A minibinder against a Streptomyces helix-turn-helix protein

A phenylalanine stood out at this site, its aromatic ring offered from a helix with a proline just before it and arginines farther along. It belonged to our target, an HTH AraC/XylS-type domain-containing protein from Streptomyces. Every structure here was computed, and every outcome came from comparing predicted interfaces, with nothing measured.

The target sequence: MLTLLATAVTRAVPGPTPSAVGGPTTGDRALVAAAREAITAEHPASTTLVSLAELLGASPFRLSRAFPRELGVSVTHYRHRVRIGRALDRLEAGETSLSTLAADLGYADQAHLTCTLRQHLGHTPTALRRLLTRRTHGGSVER

The starting binder, 68 residues long: SAEIERAFYEGLRLHQQAKEATSPDDRQAALDRLAEVISALANSGTEDGAFGAQRFRDMAFVEFGVPL

Folding the sequences together gives this model.
């Protein structure tokens, strides 16, 4: 959170002259970096495109265009990936209630979470939890 | 343009309405209206309109699994 403010203001080289042509488009890279950081940190305003754009002082349309240009994926897909990553972290940490997990991460319900993970990762949450939390190296073995 | 941006804001409103809908009928109604916004953006004859239309198609597919 504080990093967004510090990055946007204090890390700039002495600013472009205010009277220079160019206007806001010269800041698209900084805008996208701040948006990415807000999404990754799960800033409360990052939950919608509108509120994220307002946080950053940009229009939703500009943010929606600049983000994929700079990062190769849409804001929507990036936010979705972060949400999936959080689900994986909680499964690895031992979360056993899929309905609680879905509610906490903003999925409509457990079925929505399951469908999303299957669609994007090819596994159910239960299968992913097993893959992520292996209990022992009881591997067997071998031969 | 301001016209394209207003349509983009309307699309965002309808997308959110579909996401918050508690019944399949309400969700479908919001998605039908969103499809109209997508069509208007696509038919605007502008690069910004075509971009906006594609963004909403992508958003609908990611969030609802539906091709608009």
């Amino acid at each position: 959170m504080l990093t967004l403010l510090a990055t946007a203001v204090t890390r700039a080289v002495p600013g472009p002259t205010p009277s220079a042509v160019g206007g806001p488009t010269t800041g698209d890279r900084a805008l996208v970096a701040a948006a990415r950081e807000a999404i990754t940190a799960e800033h409360p305003a990052s939950t919608t495109l509108v509120s994220l754009a307002e946080l950053l002082g940009a229009s939703p349309f500009r943010l929606s265009r600049a983000f994929p240009r700079e990062l190769g994926v849409s804001v929507t897909h990036y936010r979705h990936r972060v949400r999936i990553g959080r689900a994986l972290d909680r499964l690895e940490a031992g979360e056993t209630s899929l309905s609680t997990l879905a509610a906490d991460l903003g999925y409509a319900d457990q079925a929505h979470l399951t469908c999303t993970l299957r669609q994007h990762l090819g596994h159910t949450p239960t299968a992913l939890r097993r893959l992520l939390t292996r209990r022992t190296h009881g591997g067997s073995v071998e031969r | 343009s301001a016209e394209i941006e207003r349509a983009f804001y309307e699309g965002l409103r309808l997308h959110q309405q579909a996401k918050e809908a508690t019944s399949p009928d309400d969700r479908q109604a919001a998605l039908d209206r969103l499809a109209e916004v997508i069509s208007a953006l696509a038919n605007s004859g502008t690069e910004d309109g075509a971009f906006g239309a594609q963004r909403f198609r992508d958003m609908a597919f990611v969030e609802f699994g539906v091709p608009l």

The binder's first helix laid Ile4, Glu5 and Phe8 against that ring, target Phe61. Its third helix ran from target Arg65 across to Thr76, His77 and His80. Each trial was compared with the best design so far, the reference.

We began with binder Ala40 to Ile, which ranked worse. Ala40, in the second helix, had no steady target contact, and the variant could not be placed with confidence. The contacts did not explain the loss.

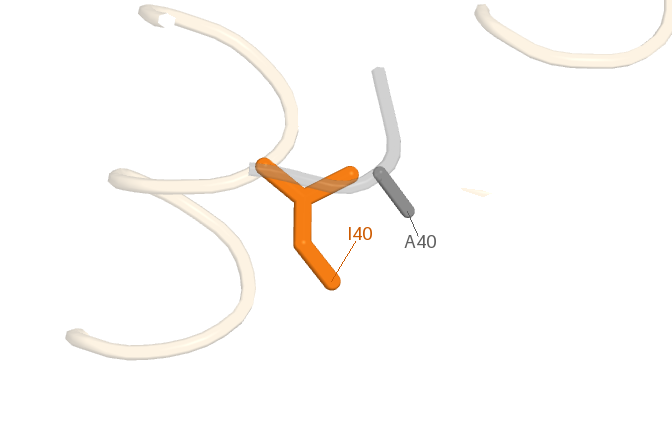
Binder Ala40 to Ile, with no target residue near enough to draw; close-ups show old side chains in gray, new ones in orange and target residues in blue. Here and below, any dashes link polar atoms that lie close in one sampled model; the description keeps to bonds found in a majority of the models.

Binder Phe8 to Ser was predicted to weaken binding. The ring had rested on target Leu49, Pro60, Phe61 and Ser64, and with serine no reliable pose emerged. A small polar side chain probably covered this largely greasy patch poorly.

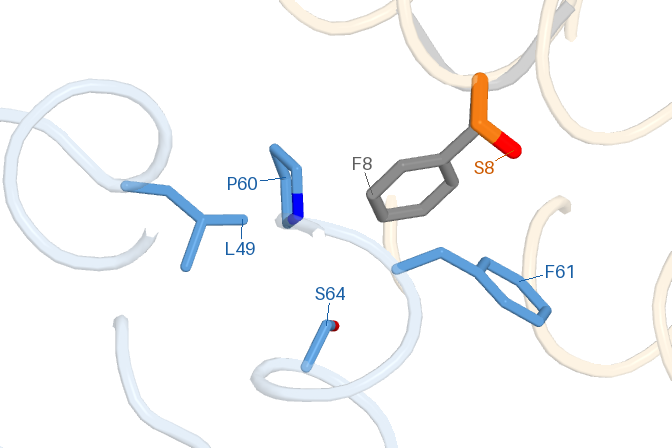
Binder Phe8 to Ser, overlaid on the reference pose, with target Leu49, Pro60, Phe61 and Ser64.

Binder Gln16 to Leu, together with Glu63 to Gln, ranked worse. The original residues, in the first and third helices, had only grazed target Thr48 and His112, respectively. The variant's placement was uncertain, and neither edit could be singled out.

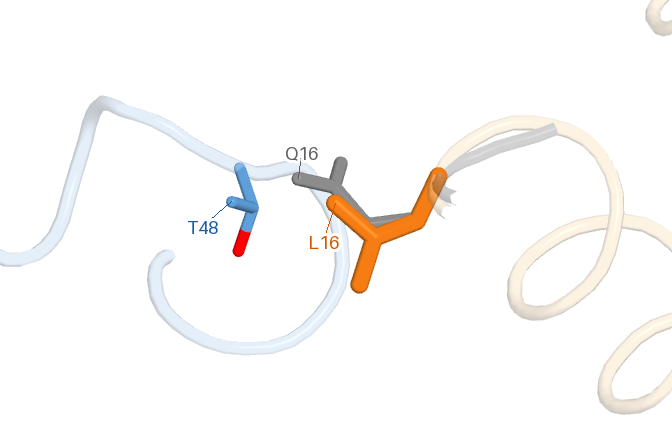
Binder Gln16 to Leu, overlaid on the reference pose, with target Thr48.

Next came binder Tyr9 to Asn with Gln17 to Met, both in the first helix, and the pair was predicted to strengthen binding. Tyrosine had leaned on target Pro60, which asparagine only brushed, while position 17 made no steady contact either way. The contacts offered no reason for the gain, but both edits entered the reference.

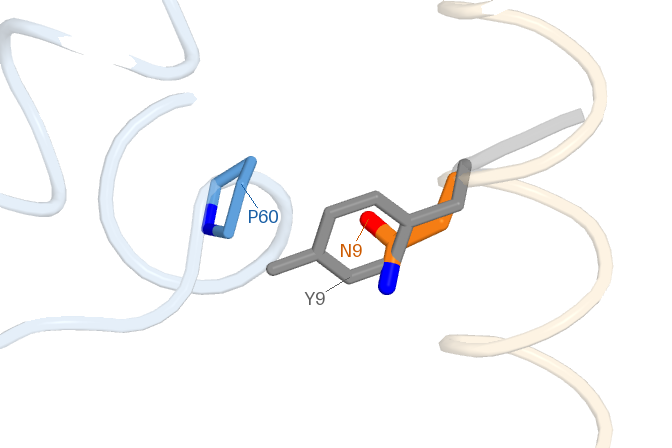
Binder Tyr9 to Asn, with target Pro60.

Binder Gly65 to Leu ranked worse. In the loop after the third helix, glycine had made no lasting contact, whereas leucine settled against target His112 and Cys115. The added packing did not account for the result, and the glycine stayed.

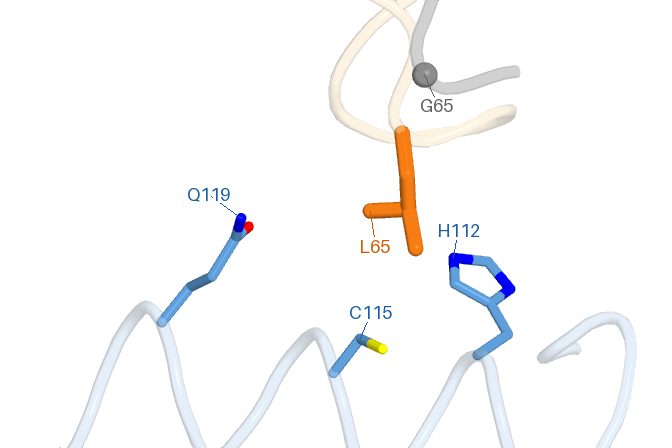
Binder Gly65 to Leu, with target His112, Cys115 and Gln119.

With binder Asp58 to His, predicted binding weakened greatly. The aspartate, on the third helix, had hydrogen-bonded to target His77, and the variant had no dependable pose. A bulkier, mostly neutral ring was presumably a poor substitute for a compact carboxylate.

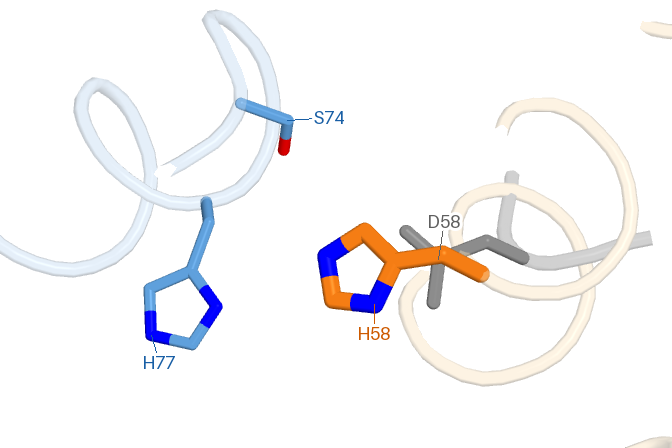
Binder Asp58 to His, with target Ser74 and His77.

Binder Arg55 to Glu ranked far better and became the reference. From the third helix, arginine had just skimmed target Ser64 and Ser74. Glutamate packed against target Leu49, Ser64 and Val75, and hydrogen-bonded to the backbone of Val75 and Thr76 and to the Thr76 side chain. A carboxylate can accept bonds from backbone amides and hydroxyls, which arginine's positively charged tip cannot, and that probably mattered here.

The surrounding interface shifted too. Binder Glu47 and Asp48 formed salt bridges with target Arg69, and binder Phe51 gained contact with that arginine while leaving target Ser64. Binder Leu12 let go of target Leu49.

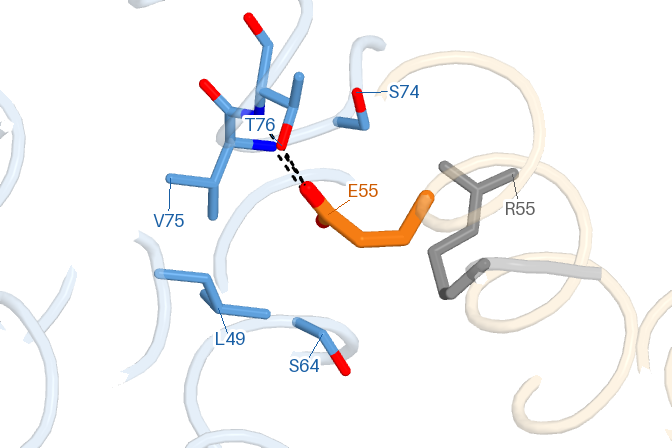
Binder Arg55 to Glu, with target Leu49, Ser64, Ser74, Val75 and Thr76.

Binder Phe8 to Tyr left the ranking about level. The ring still lay on target Pro60, Phe61 and Ser64, and added hydrogen bonds to Ser64 and the Pro60 backbone. It lost target Leu49, which binder Met59 picked up, while binder Glu55 traded its bond to the target Val75 backbone for one to Ser64. Gains and losses may have cancelled, and Phe8 remained.

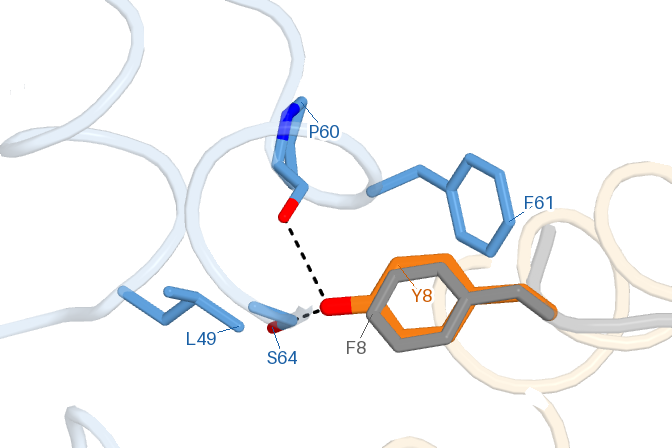
Binder Phe8 to Tyr, with target Leu49, Pro60, Phe61 and Ser64.

Binder Gly65 to Leu, tried on the present reference, was predicted to strengthen binding and was kept. Glycine now lightly touched target Gln119, and leucine again packed on target His112 and Cys115. The same edit had thus ranked in opposite directions. Perhaps the interface shift that came with Glu55 let the loop pack at less cost.

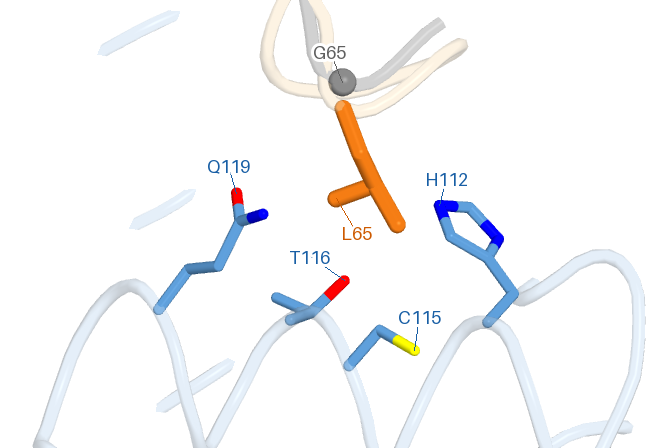
Binder Gly65 to Leu, with target His112, Cys115, Thr116 and Gln119.

Combining binder Glu55 to Thr with Asp58 to Gln ranked far worse. Glu55 had held the target's Val75 and Thr76, while Asp58 by now hydrogen-bonded to target Ser74 and lay against Thr76. No convincing pose remained. Removing both carboxylates probably undid this polar grip, though their shares could not be separated.

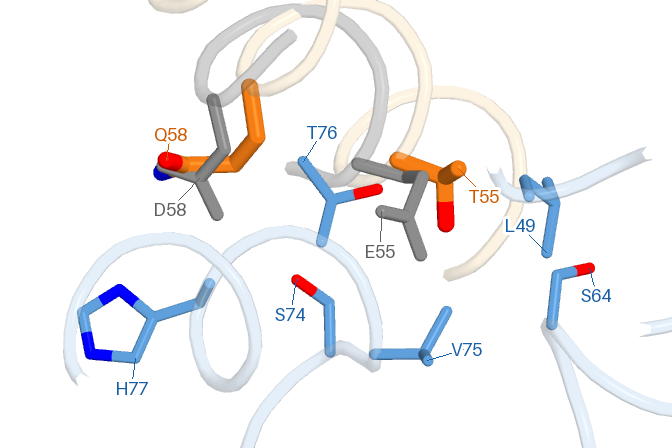
Binder Glu55 to Thr and Asp58 to Gln, with target Leu49, Ser64, Ser74, Val75, Thr76 and His77.

Binder Glu63 to Ala made little difference to predicted binding and was not adopted. Glutamate had hardly reached target His112, whereas alanine hydrogen-bonded to it through its own backbone. Binder Glu55 lost its bond to the target Val75 backbone. The acid at position 63 seemed dispensable.

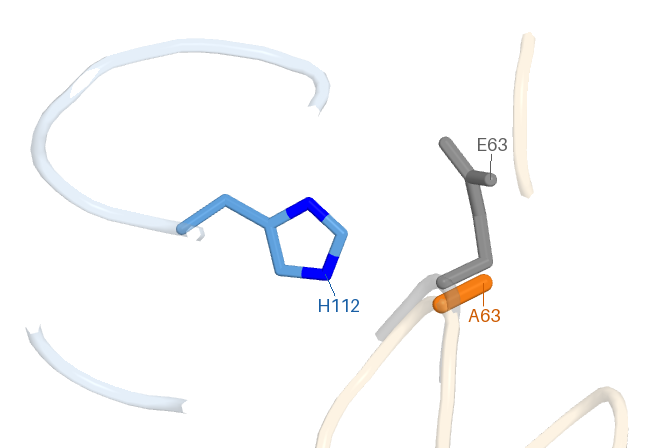
Binder Glu63 to Ala, with target His112.

Binder Glu55 to Tyr was predicted to weaken binding sharply. Tyrosine still packed on target Leu49 and Ser64, but the hydrogen bonds to Val75 and Thr76 vanished. Binder Glu47 and Asp48 lost their salt bridges to target Arg69, binder Phe8 left target Ser64, and binder Phe51 returned to target Phe61 and Ser64. Packing alone apparently could not replace the carboxylate.

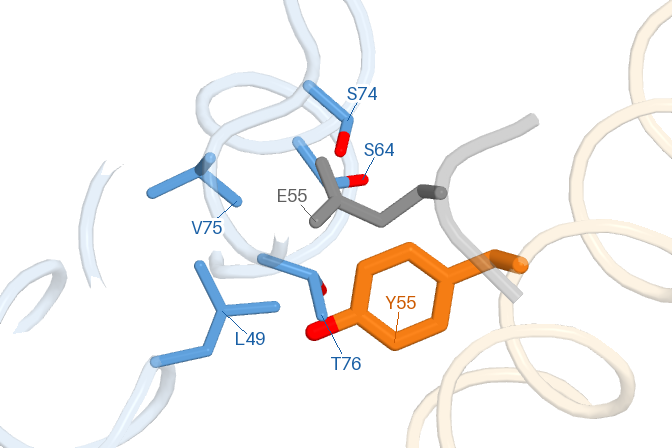
Binder Glu55 to Tyr, with target Leu49, Ser64, Ser74, Val75 and Thr76.

Binder Phe8 to Val with Lys19 to His ranked about the same, so the reference stood. Of the ring's contacts, valine kept only target Phe61, and histidine lost lysine's faint touch on target Thr48. Binder Glu55 shifted its packing from target Ser64 to Val75. A smaller nonpolar residue seemed enough at position 8 here, although serine had been tried before Glu55 arrived, so the two were not directly comparable.

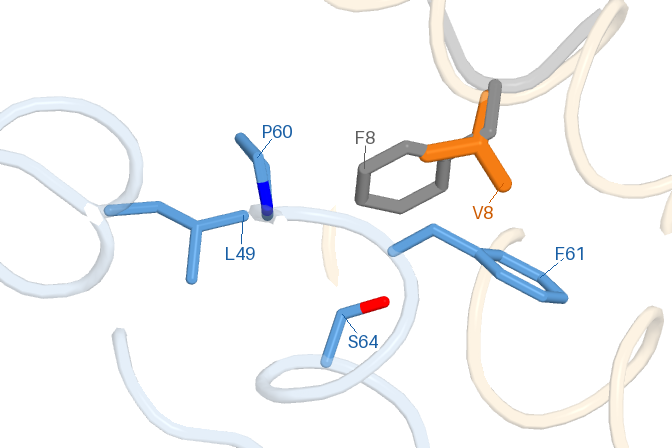
Binder Phe8 to Val, with target Leu49, Pro60, Phe61 and Ser64.

Predicted binding held roughly steady with binder Glu5 to Ile, which was not kept. Both side chains rested on target Phe61, suggesting that this contact needed carbon surface more than charge. Binder Glu55 again lost its bond to the target Val75 backbone, so that particular bond looked expendable.

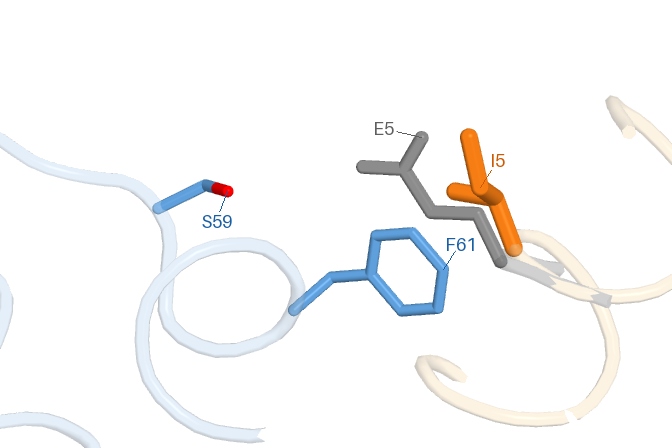
Binder Glu5 to Ile, with target Ser59 and Phe61.

Binder Glu55 to Asp ranked worse. Aspartate hydrogen-bonded to target Ser64 and Thr76 and packed on Ser74, but lost the backbone bonds to Val75 and Thr76 and the contact with Leu49. Binder Val62 also came off target Thr76. With the same charge and one carbon fewer, aspartate probably lacked the reach.

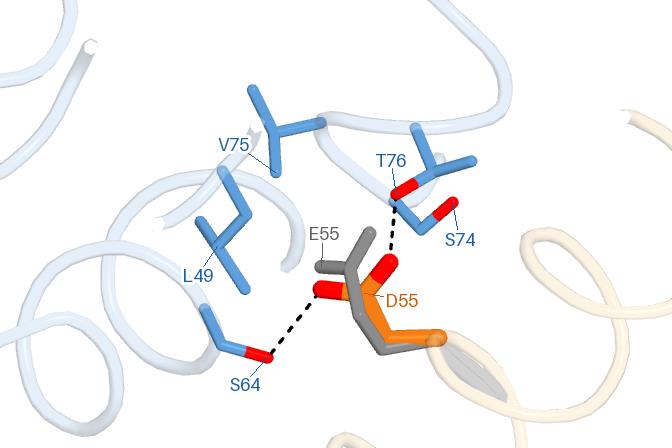
Binder Glu55 to Asp, with target Leu49, Ser64, Ser74, Val75 and Thr76.

Binder Ile4 to Arg plus Glu63 to Arg brought a large drop in predicted binding. Ile4 had packed on target Phe61, Glu63 had only skirted target His112, and the variant found no trustworthy placement. Lost nonpolar packing or added positive charge near an arginine-rich site could have been responsible, but neither edit was tested alone.

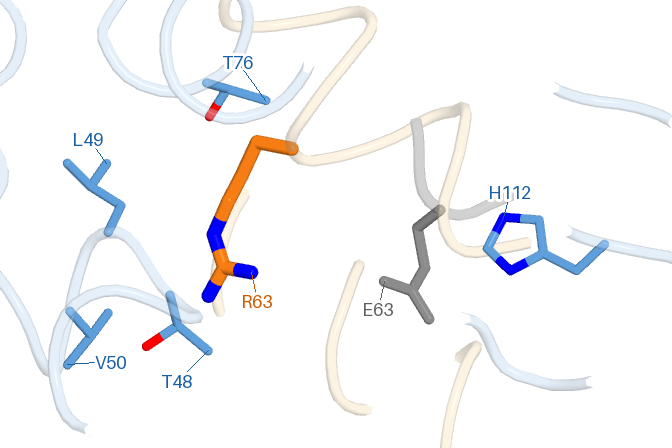
Binder Glu63 to Arg, overlaid on the reference pose, with target Thr48, Leu49, Val50, Thr76 and His112.

Binder Phe51 to Asn with Glu55 to Ile ranked far worse. Phe51, on the third helix, had lain across target Arg65, Pro68 and Arg69, whose carbon-rich side chains suit an aromatic ring. The pair removed both that ring and the carboxylate bonded to target Val75 and Thr76, leaving the pose unresolved and the cost of each edit unknown.

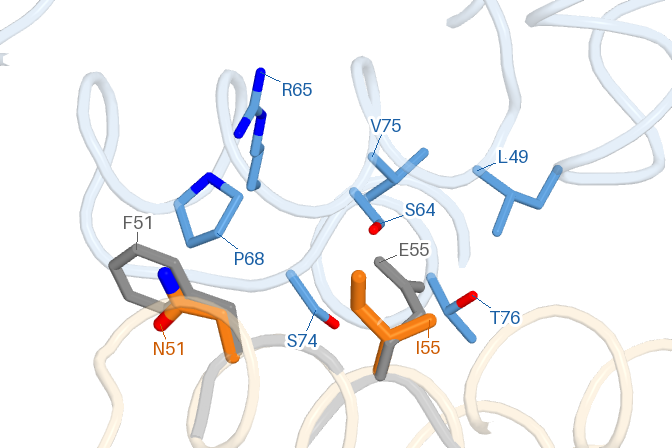
Binder Phe51 to Asn and Glu55 to Ile, overlaid on the reference pose, with target Leu49, Ser64, Arg65, Pro68, Ser74, Val75 and Thr76.

Binder Glu55 to Leu, on its own, was predicted to weaken binding severely, and gave no reliable pose. Leucine is close to glutamate in size, but its side chain cannot hydrogen-bond to target Val75 or Thr76. As with tyrosine, the missing carboxylate was the likely cause.

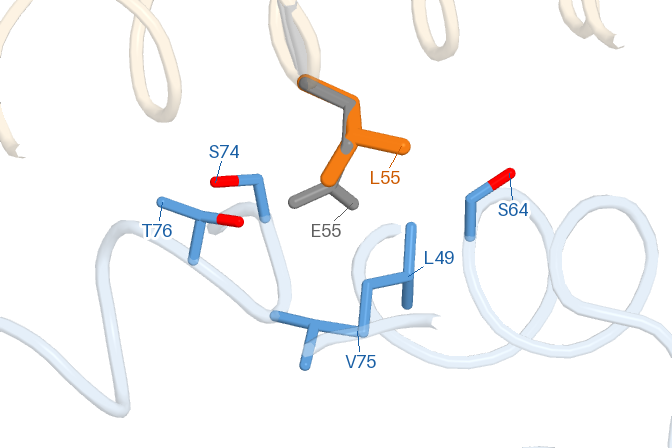
Binder Glu55 to Leu, overlaid on the reference pose, with target Leu49, Ser64, Ser74, Val75 and Thr76.

Binder Glu63 to Val left the ranking essentially unchanged and was set aside. Valine, like glutamate, only grazed target His112, which fitted a position at the interface's edge.

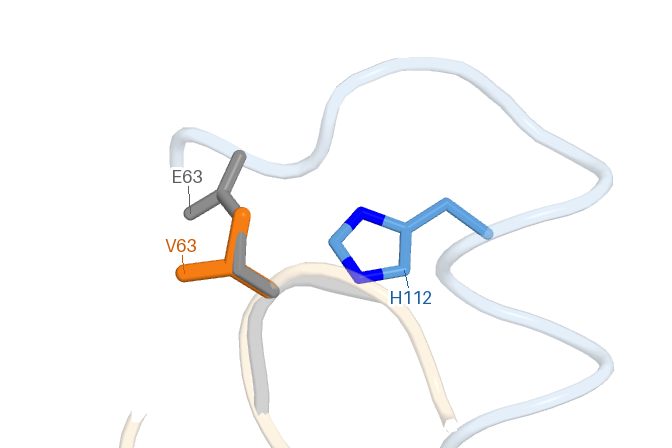
Binder Glu63 to Val, with target His112.

The best design overall carried Tyr9 to Asn, Gln17 to Met, Arg55 to Glu and Gly65 to Leu. It ranked far better than the start, and its predicted interface was confident.

Its sequence: SAEIERAFNEGLRLHQMAKEATSPDDRQAALDRLAEVISALANSGTEDGAFGAQEFRDMAFVEFLVPL

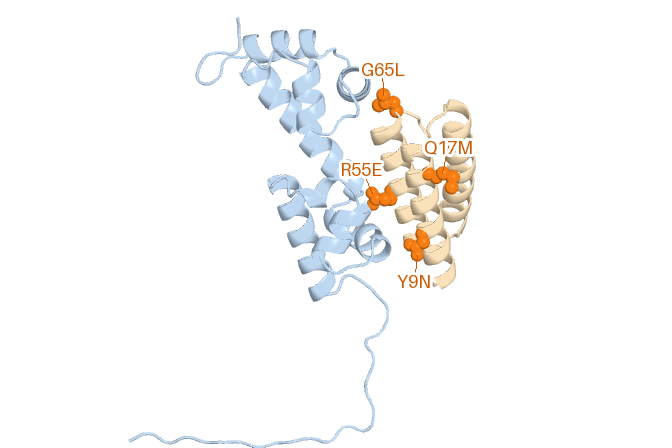
The final complex, with the target in pale blue, the binder in pale orange and the side chains that differ from the start as orange spheres.

So what did this target want? Above all, the predictions favored glutamate at binder position 55, long enough to pack on target Leu49 and bring a carboxylate to the backbone around Thr76. Aspartate ranked worse there, and arginine, tyrosine and leucine far worse. Nearby, they favored Asp58 over histidine, facing target Ser74 and Thr76.

Around that polar center, the favored design covered target Val50, Pro60 and Phe61 with carbon surface from binder Ile4, Glu5, Phe8 and Leu12. It met target Arg65 and Arg69 with binder Phe51 and the acids Glu47 and Asp48, though none of these was edited alone. Binder Met59 and Val62 rested on target Thr76, binder Phe61 on target Gln119, and binder Leu65 on target His112 and Cys115, with the leucine helping only in the later reference that held Glu55.

The predictions allowed latitude at binder positions 5 and 63, and some at 8. They argued against serine at 8, isoleucine at 40, arginines at 4 and 63 together, and most of all against giving up the carboxylate at 55.